The target was a GrpB family protein from Ktedonobacterales. Its binding site ran across several strands and the loops and short helices beside them, mixing charged side chains with nonpolar patches. The binder was a helical miniprotein of 64 residues.

Target sequence: MITIVPYDTDWPEQFMLVARPLRAALGDLALRIDHIGSTSVPDLAAKDIIDVQITVADFACTPQLVTLLGTLGYTQAPGIVSDHVPPLYEGPATDWEKRYFRQPADLRPMHLHVRA

Starting binder sequence: MSEEYKKQAKYLKALFQSVEPFKKASEVRGDFDKVVEAVLKGEATEEQLKLFEEYAEWLLSLFQ

Here is the predicted structure of the unmutated complex.
């Protein structure tokens, strides 16, 4: 069950605590690691989930991602390989490819969205 | 109808900004903004309201 809660000023620090190990593990594979979603918007009511966007050059690195994120305990949701295509989008559906990872079982809710 | 849509539109506008480093999202922003601004002004047509609902579902799906 997901509940909307008021903005928590600890969320930026909680993101940084997650982002540092991700950067260390992924190195140059991660072109960017960004805090996204409602917890990233100050003063916005949010689901209490830290959403992380990891930018990669392409998805050839997926086996490396699974291995490296696995060392931190993240698990891939293998059936989730694409975002939904937005309305009126005329480009190829493959533009919306992604990989999705969930937090280790003993940590707070965190979702990793790997995009190119 | 218009107050609930306006509240949702403000929320989605703020949420969309969080994904701007995702290059493909920026290509959608122009069409998204047109619909959202029409909702915020209370000037959305019925067709624009349907499109707004589709954009809302799409945007929220980026975080699931």
């Amino acid at each position: 069950m997901i509940t909307i809660v008021p903005y928590d000023t600890d969320w930026p620090e909680q993101f940084m605590l997650v982002a540092r190990p991700l950067r260390a593990a992924l190195g140059d594979l991660a072109l960017r690691i960004d805090h996204i979603g409602s917890t990233s918007v100050p003063d916005l009511a949010a689901k209490d989930i830290i959403d992380v966007q990891i930018t990669v050059a392409d998805f050839a690195c997926t086996p490396q991602l699974v291995t490296l994120l696995g060392t931190l305990g993240y698990t891939q949701a293998p059936g989730i390989v694409s975002d939904h295509v937005p309305p009126l989008y005329e480009g190829p559906a493959t533009d919306w490819e992604k990989r999705y990872f969930r937090q280790p079982a003993d940590l707070r809710p965190m979702h990793l969205h790997v995009r190119a | 109808m218009s107050e609930e849509y306006k509240k949702q539109a403000k929320y989605l506008k703020a949420l969309f900004q969080s994904v701007e480093p995702f290059k493909k999202a920026s290509e959608v922003r122009g069409d998204f903004d047109k619909v959202v601004e029409a909702v915020l002004k209370g000037e959305a047509t019925e067709e624009q309201l349907k499109l707004f609902e589709e954009y809302a579902e799409w945007l929220l799906s980026l975080f699931q």

All structures were predicted, and every effect on binding reported here came from a computed interface score rather than an experiment.

The binder's first helix lay along target Ile36, Gly37, Ser38 and Leu44. The following loop and second helix met target Arg32, Asp34, Asp95, Trp96 and Arg115. The third helix lay against the target loop from Asp83 to Leu88 and ended near target Ile36 and Asp51. Each variant was made from, and compared with, the best design so far, termed the template, and its changes were kept only if it was superior.

The first variant changed alanine 25 to glycine and phenylalanine 63 to serine, and was inferior by the score. In the binder's second helix, Gly25 gave up a marginal contact with target Trp96. Near the end of the third, Ser63 still met target Asp51 and gained a backbone hydrogen bond to target Lys47, but left target Ile36 and Gly37. Lost nonpolar surface or glycine's weak helix preference could have been responsible.

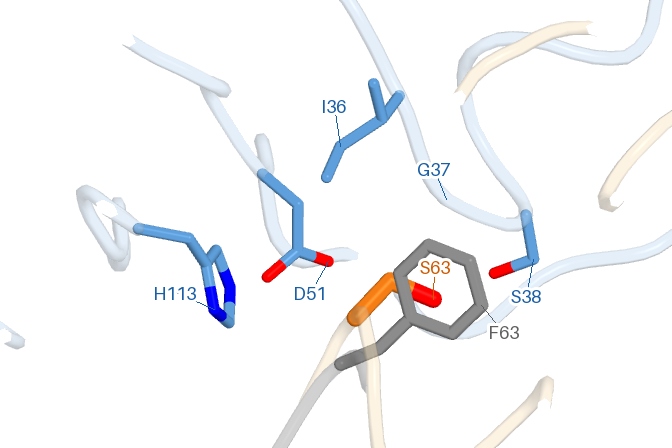
Phenylalanine 63 to serine near target Ile36, Gly37 and Asp51, with the old side chain gray, the new one orange and target residues blue. The close-ups each come from a single predicted structure, whose polar contacts are dashed; the text counts only contacts that most of the models share.

Changing phenylalanine 22 to aspartate and tyrosine 55 to asparagine gave a far inferior variant. The binder's loop residue Phe22 had rested against target Trp96 and Arg115, whereas Asp22 found no stable partner. Binder Asn55 still touched target Pro87 but lacked the tyrosine's hydrogen bond to its backbone. Both changes removed rings suited to broad, flat surfaces, and their effects could not be separated.

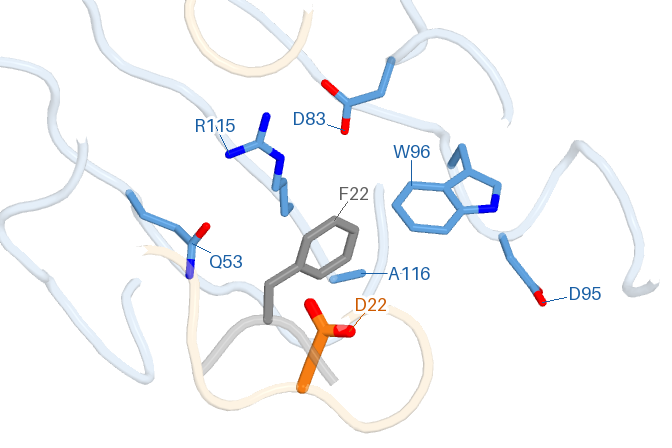
Phenylalanine 22 to aspartate, with target Trp96 and Arg115.

Tryptophan 58 to methionine, in the third helix, was inferior by the score. The indole had spanned target His84, Pro86, Pro87 and Trp96 and hydrogen-bonded to the His84 backbone. Methionine reached only His84 and Pro86. A flexible chain with no hydrogen-bond donor was evidently a poor substitute for a rigid ring that lay against other rings.

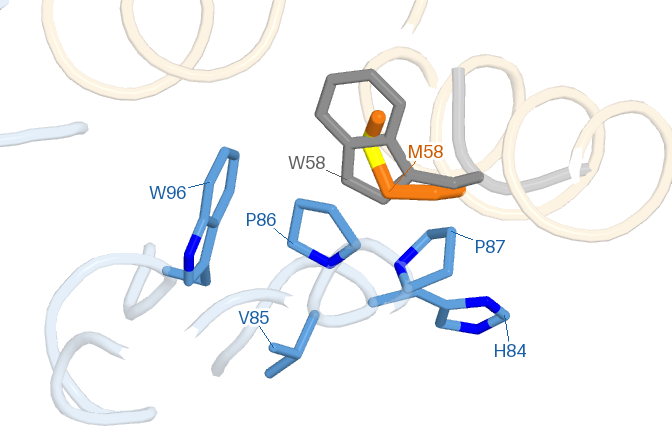
Tryptophan 58 to methionine beside target His84, Pro86, Pro87 and Trp96.

The score ranked leucine 15 to phenylalanine with phenylalanine 22 to methionine as inferior. Binder Met22 retained target Trp96 and Arg115, while Phe15 kept target Ser38 but exchanged Gly37 for Leu44. Further along the first helix, Ser18 and Val19 lost their hold on target Ile36, suggesting that the larger side chain had displaced the helix.

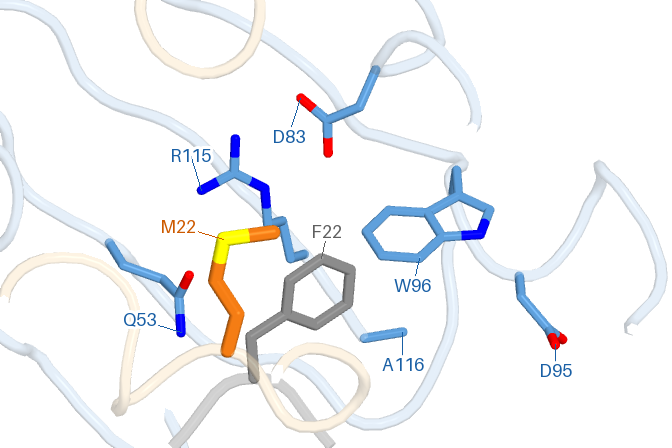
Phenylalanine 22 to methionine, with target Trp96 and Arg115.

Phenylalanine 22 to tryptophan left the score essentially unchanged, and the template was retained. The larger ring kept target Trp96 and Arg115 and also reached target Gln53. The site thus appeared to have room for either aromatic residue, without rewarding the extra surface.

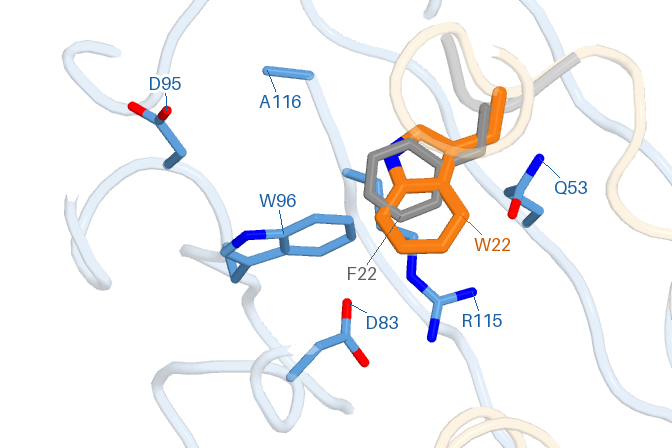
Phenylalanine 22 to tryptophan among target Gln53, Trp96 and Arg115.

A variant combining tyrosine 11 to tryptophan with phenylalanine 63 to tyrosine proved inferior. Binder Trp11, in the first helix, preserved the contact with target Leu44 and the hydrogen bond to the target Ala45 backbone, and Tyr63 kept the phenylalanine's partners. Small rearrangements occurred elsewhere, but the contacts offered no clear explanation.

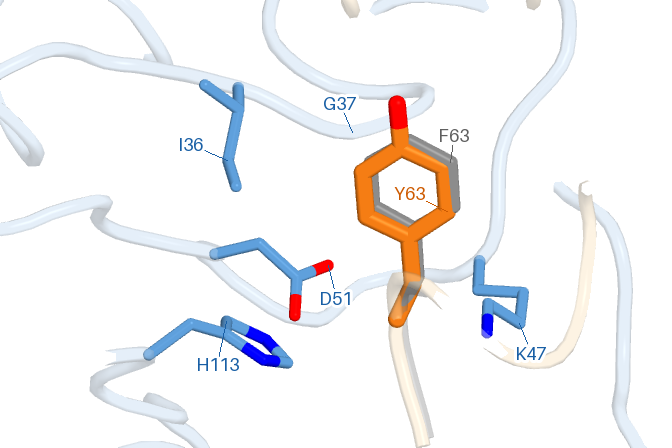
Phenylalanine 63 to tyrosine near target Ile36, Gly37 and Asp51.

Phenylalanine 63 to alanine was about equal to the template and was not adopted. The methyl group only grazed target Ile36, Gly37 and Asp51, and contacts shifted along the third helix, where binder Ser61 gained a hydrogen bond to the target His84 backbone and Trp58 lost one. The phenyl ring was therefore dispensable in the model, perhaps because the helix could resettle.

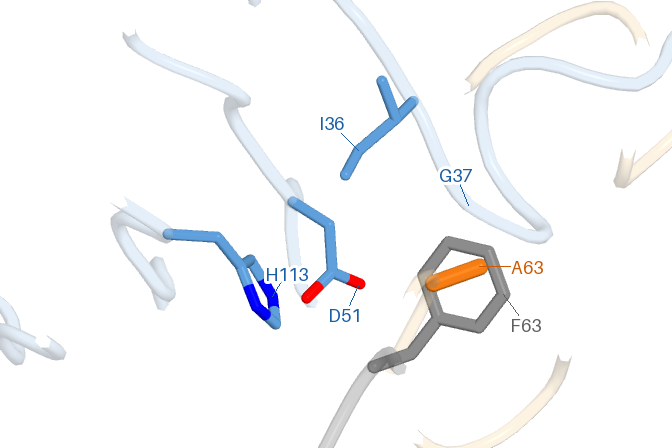
Phenylalanine 63 to alanine, with target Ile36, Gly37 and Asp51.

With serine 18 changed to phenylalanine, the design was far inferior by the score. This first-helix serine had sat against target Ile36 and hydrogen-bonded to the backbone of target Gly37. Phenylalanine lay instead on target Ser40 and Val41, and binder Val19 also left Ile36. So close an approach to the target backbone probably required a small side chain, with a hydroxyl to satisfy it.

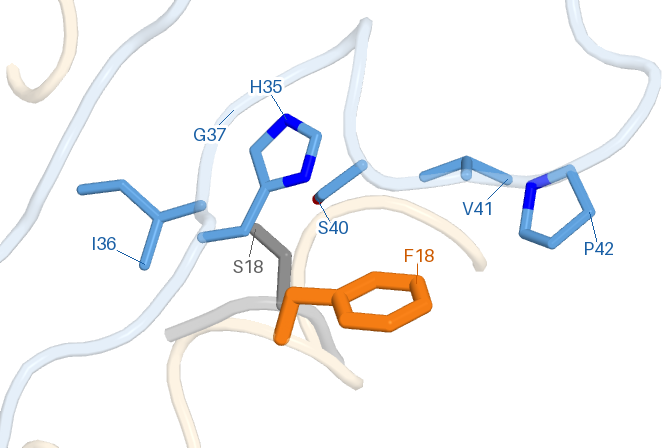
Serine 18 to phenylalanine, with target Ile36, Gly37, Ser40 and Val41.

Serine 18 to phenylalanine together with phenylalanine 63 to leucine was also far inferior. Here binder Phe18 did contact target Ile36 and Gly37, but the hydrogen bond was absent and binder Leu15 and Val19 lost their partners. Binder Leu63 traded target Asp51 for a backbone hydrogen bond to target Lys47. In either placement, a ring at position 18 seemed to disturb its neighbours.

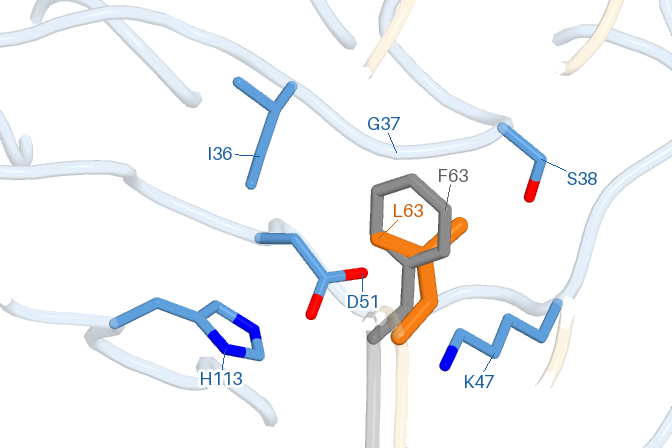
Phenylalanine 63 to leucine near target Ile36, Gly37, Lys47 and Asp51.

Glutamate 54 to phenylalanine and leucine 62 to isoleucine, both in the third helix, yielded an inferior variant. Binder Phe54 still touched target Pro87, while Ile62 retained target Asp83 and the backbone hydrogen bonds to target His113 and Arg115. The unchanged contacts did not account for the result, although β-branched isoleucine generally suits a helix less well than leucine.

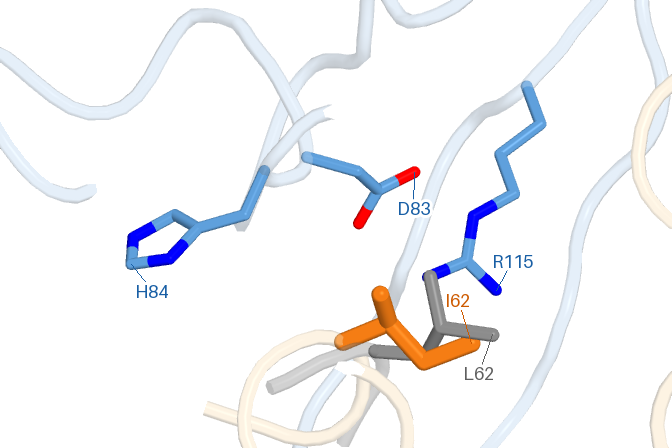
Leucine 62 to isoleucine, with target Asp83, His84 and Arg115.

On its own, phenylalanine 63 to leucine was inferior by the score. Leucine stayed against target Ile36 and Gly37 but no longer reached target Asp51. Since the smaller alanine had been tolerated, lost bulk was an insufficient explanation, and side-chain shape may have mattered more.

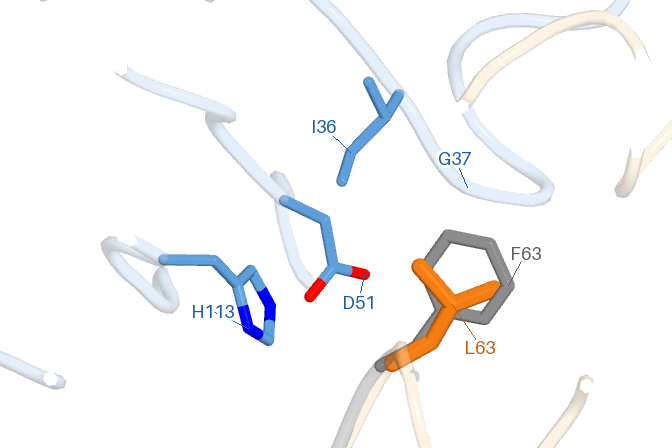
Phenylalanine 63 to leucine beside target Ile36, Gly37 and Asp51.

Changing valine 19 to serine and proline 21 to tyrosine produced an inferior design. Binder Ser19 lost target Ile36, and Tyr21 merely brushed target Gln53 where the proline had rested on target Arg32 and Asp34. Binder Ser18 also lost its hydrogen bond to target Gly37. Removing the rigid proline may have loosened the turn after the first helix.

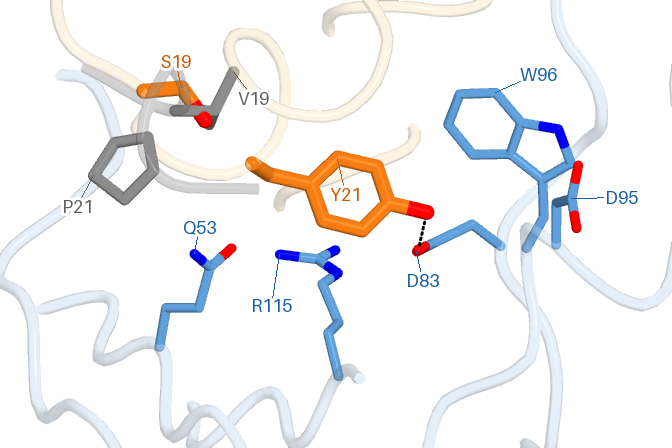
Valine 19 to serine and proline 21 to tyrosine near target Gln53 and Arg115, with the old binder superimposed on the new pose.

By the score, alanine 14 to isoleucine with tryptophan 58 to methionine was far inferior. Binder Ile14 made firmer contact with target Val41, but Met58 again covered only target His84 and Pro86, and binder Tyr55 lost its hydrogen bond to target Pro87. The deficit exceeded that of Met58 alone, so added bulk at position 14 apparently did further harm in this setting.

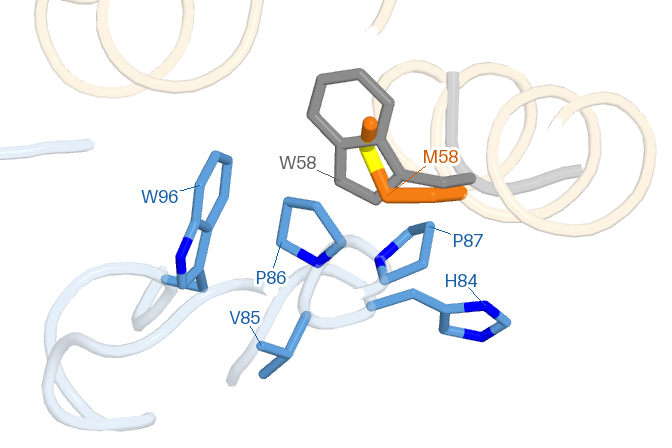
Tryptophan 58 to methionine, with target His84, Pro86, Pro87 and Trp96.

Valine 19 to glutamate with proline 21 to lysine was inferior to the template. Binder Glu19 had no lasting partner, and Lys21 left target Arg32 and Asp34 for a glancing contact with target Gln53. As with the serine and tyrosine pair, binder Ser18 came away from target Ile36, suggesting that compact nonpolar residues suited this turn.

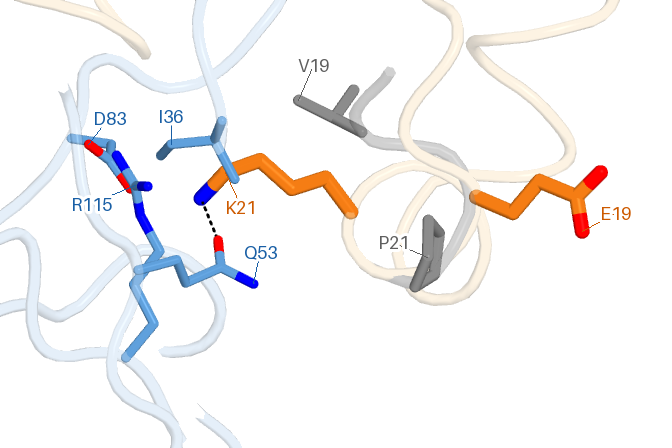
Valine 19 to glutamate and proline 21 to lysine near target Ile36 and Gln53, with the old binder superimposed on the new pose.

Serine 61 to aspartate, in the third helix, scored as inferior. Aspartate kept the contact with target His84 and added a hydrogen bond to it, while binder Leu51 left target Pro87. The new bond may not have repaid the cost of removing water from a carboxylate.

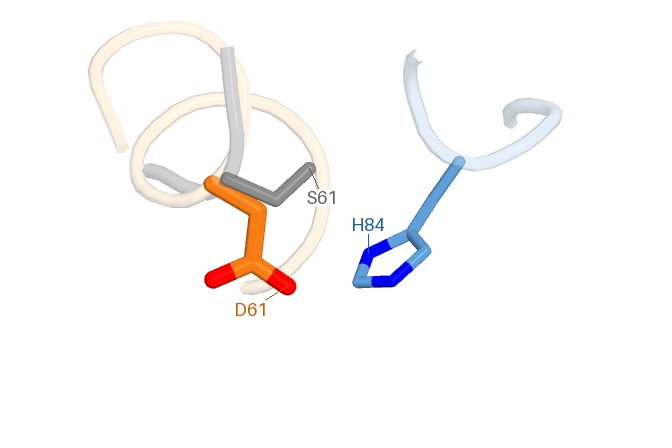
Serine 61 to aspartate beside target His84.

Lysine 24 to alanine, in the second helix, was superior by the score and became the template. Alanine stayed against target Asp95 and Trp96 but could not form the lysine's salt bridge with Asp95. Binder Glu27 gained a hydrogen bond to target Tyr89, despite approaching the like charge of Asp95, and binder Ala14 settled on target Val41. The salt bridge had probably been worth little, and a short, helix-favoring residue may have allowed a closer fit.

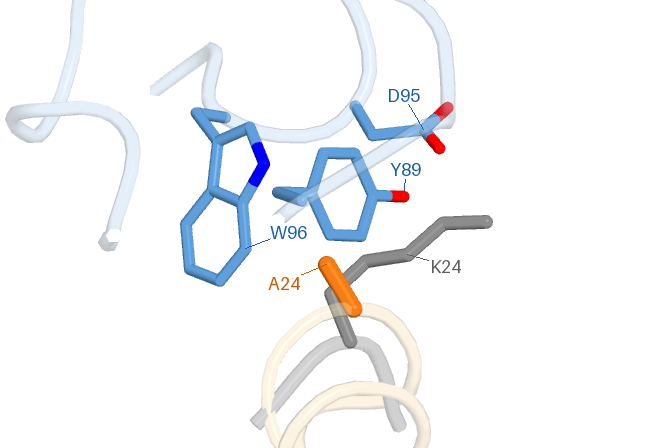
Lysine 24 to alanine, with target Tyr89, Asp95 and Trp96.

On this template, tyrosine 11 to glutamate with phenylalanine 63 to histidine was far inferior. Binder Glu11 still touched target Leu44, but placed a charge against a nonpolar side chain. Binder His63 kept target Ile36 and Gly37, while its neighbours Leu62 and Gln64 lost backbone hydrogen bonds to target His113 and Lys98, respectively. Greater polarity at either end of the binder could have contributed.

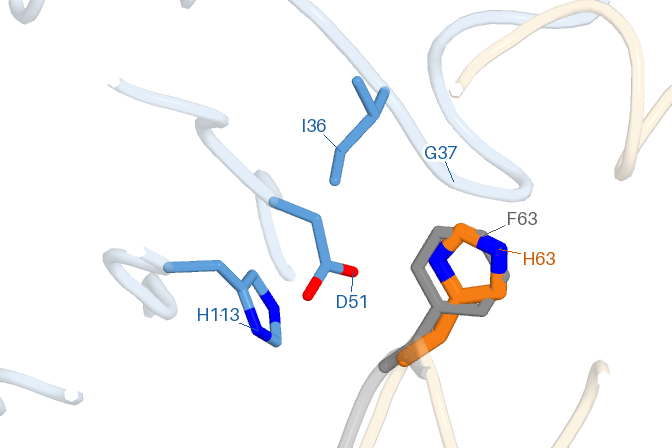
Phenylalanine 63 to histidine near target Ile36, Gly37 and Asp51.

Valine 19 to alanine with alanine 25 to valine gave a superior score, and both changes were kept. Binder Ala19 exchanged the contact with target Ile36 for a backbone hydrogen bond to target Gln53. Binder Val25 lay firmly against target Trp96, which alanine had scarcely reached, and Pro21 regained target Asp34, a contact lost with the Ala24 change. Less bulk at one position and more at the other plausibly improved the fit, though neither was tested alone.

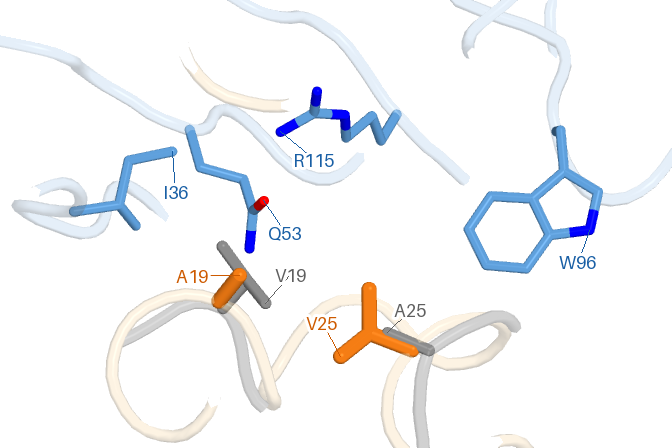
Valine 19 to alanine and alanine 25 to valine, with target Ile36, Gln53 and Trp96.

The best design therefore carried valine 19 to alanine, lysine 24 to alanine and alanine 25 to valine. It was far superior to the starting design by the score, and its interface was predicted with confidence.

Final binder sequence: MSEEYKKQAKYLKALFQSAEPFKAVSEVRGDFDKVVEAVLKGEATEEQLKLFEEYAEWLLSLFQ

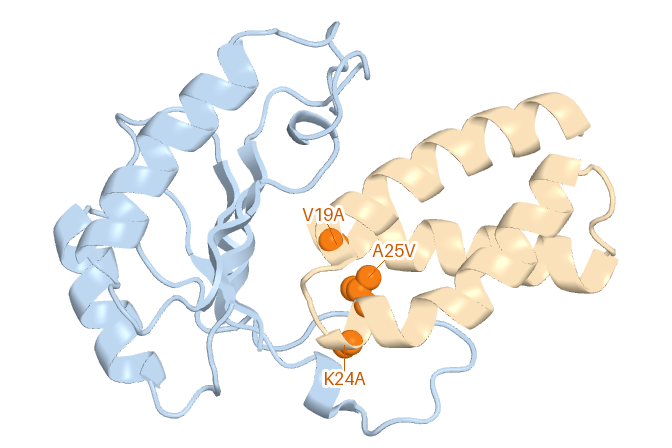
The final complex, with the target pale blue, the binder pale orange and side chains that differ from the start as orange spheres.

Overall, the predictions favored a nonpolar cluster around target Trp96: an aromatic residue at binder position 22, alanine at 24, valine at 25 and 28, and tryptophan at 58. Binder Trp58 and Tyr55 also covered the target loop from His84 to Pro87 and hydrogen-bonded to its backbone. Along target Ile36 and Gly37, the preferred design had a small hydroxyl side chain at binder position 18, accompanied by Leu15, Ala19 and Pro21, with Tyr11 on target Leu44. Binder position 63 accepted phenylalanine or alanine, but leucine was disfavored.

The clearest changes to avoid were a bulky ring at binder position 18, loss of the indole at 58 and aspartate at 61. Paired changes also cautioned against polar replacements for the rings at 11, 22 and 55, and against polar residues at 19 combined with removal of Pro21. On this target, predicted binding appeared to depend more on close fit and backbone hydrogen bonds than on charged side-chain pairings.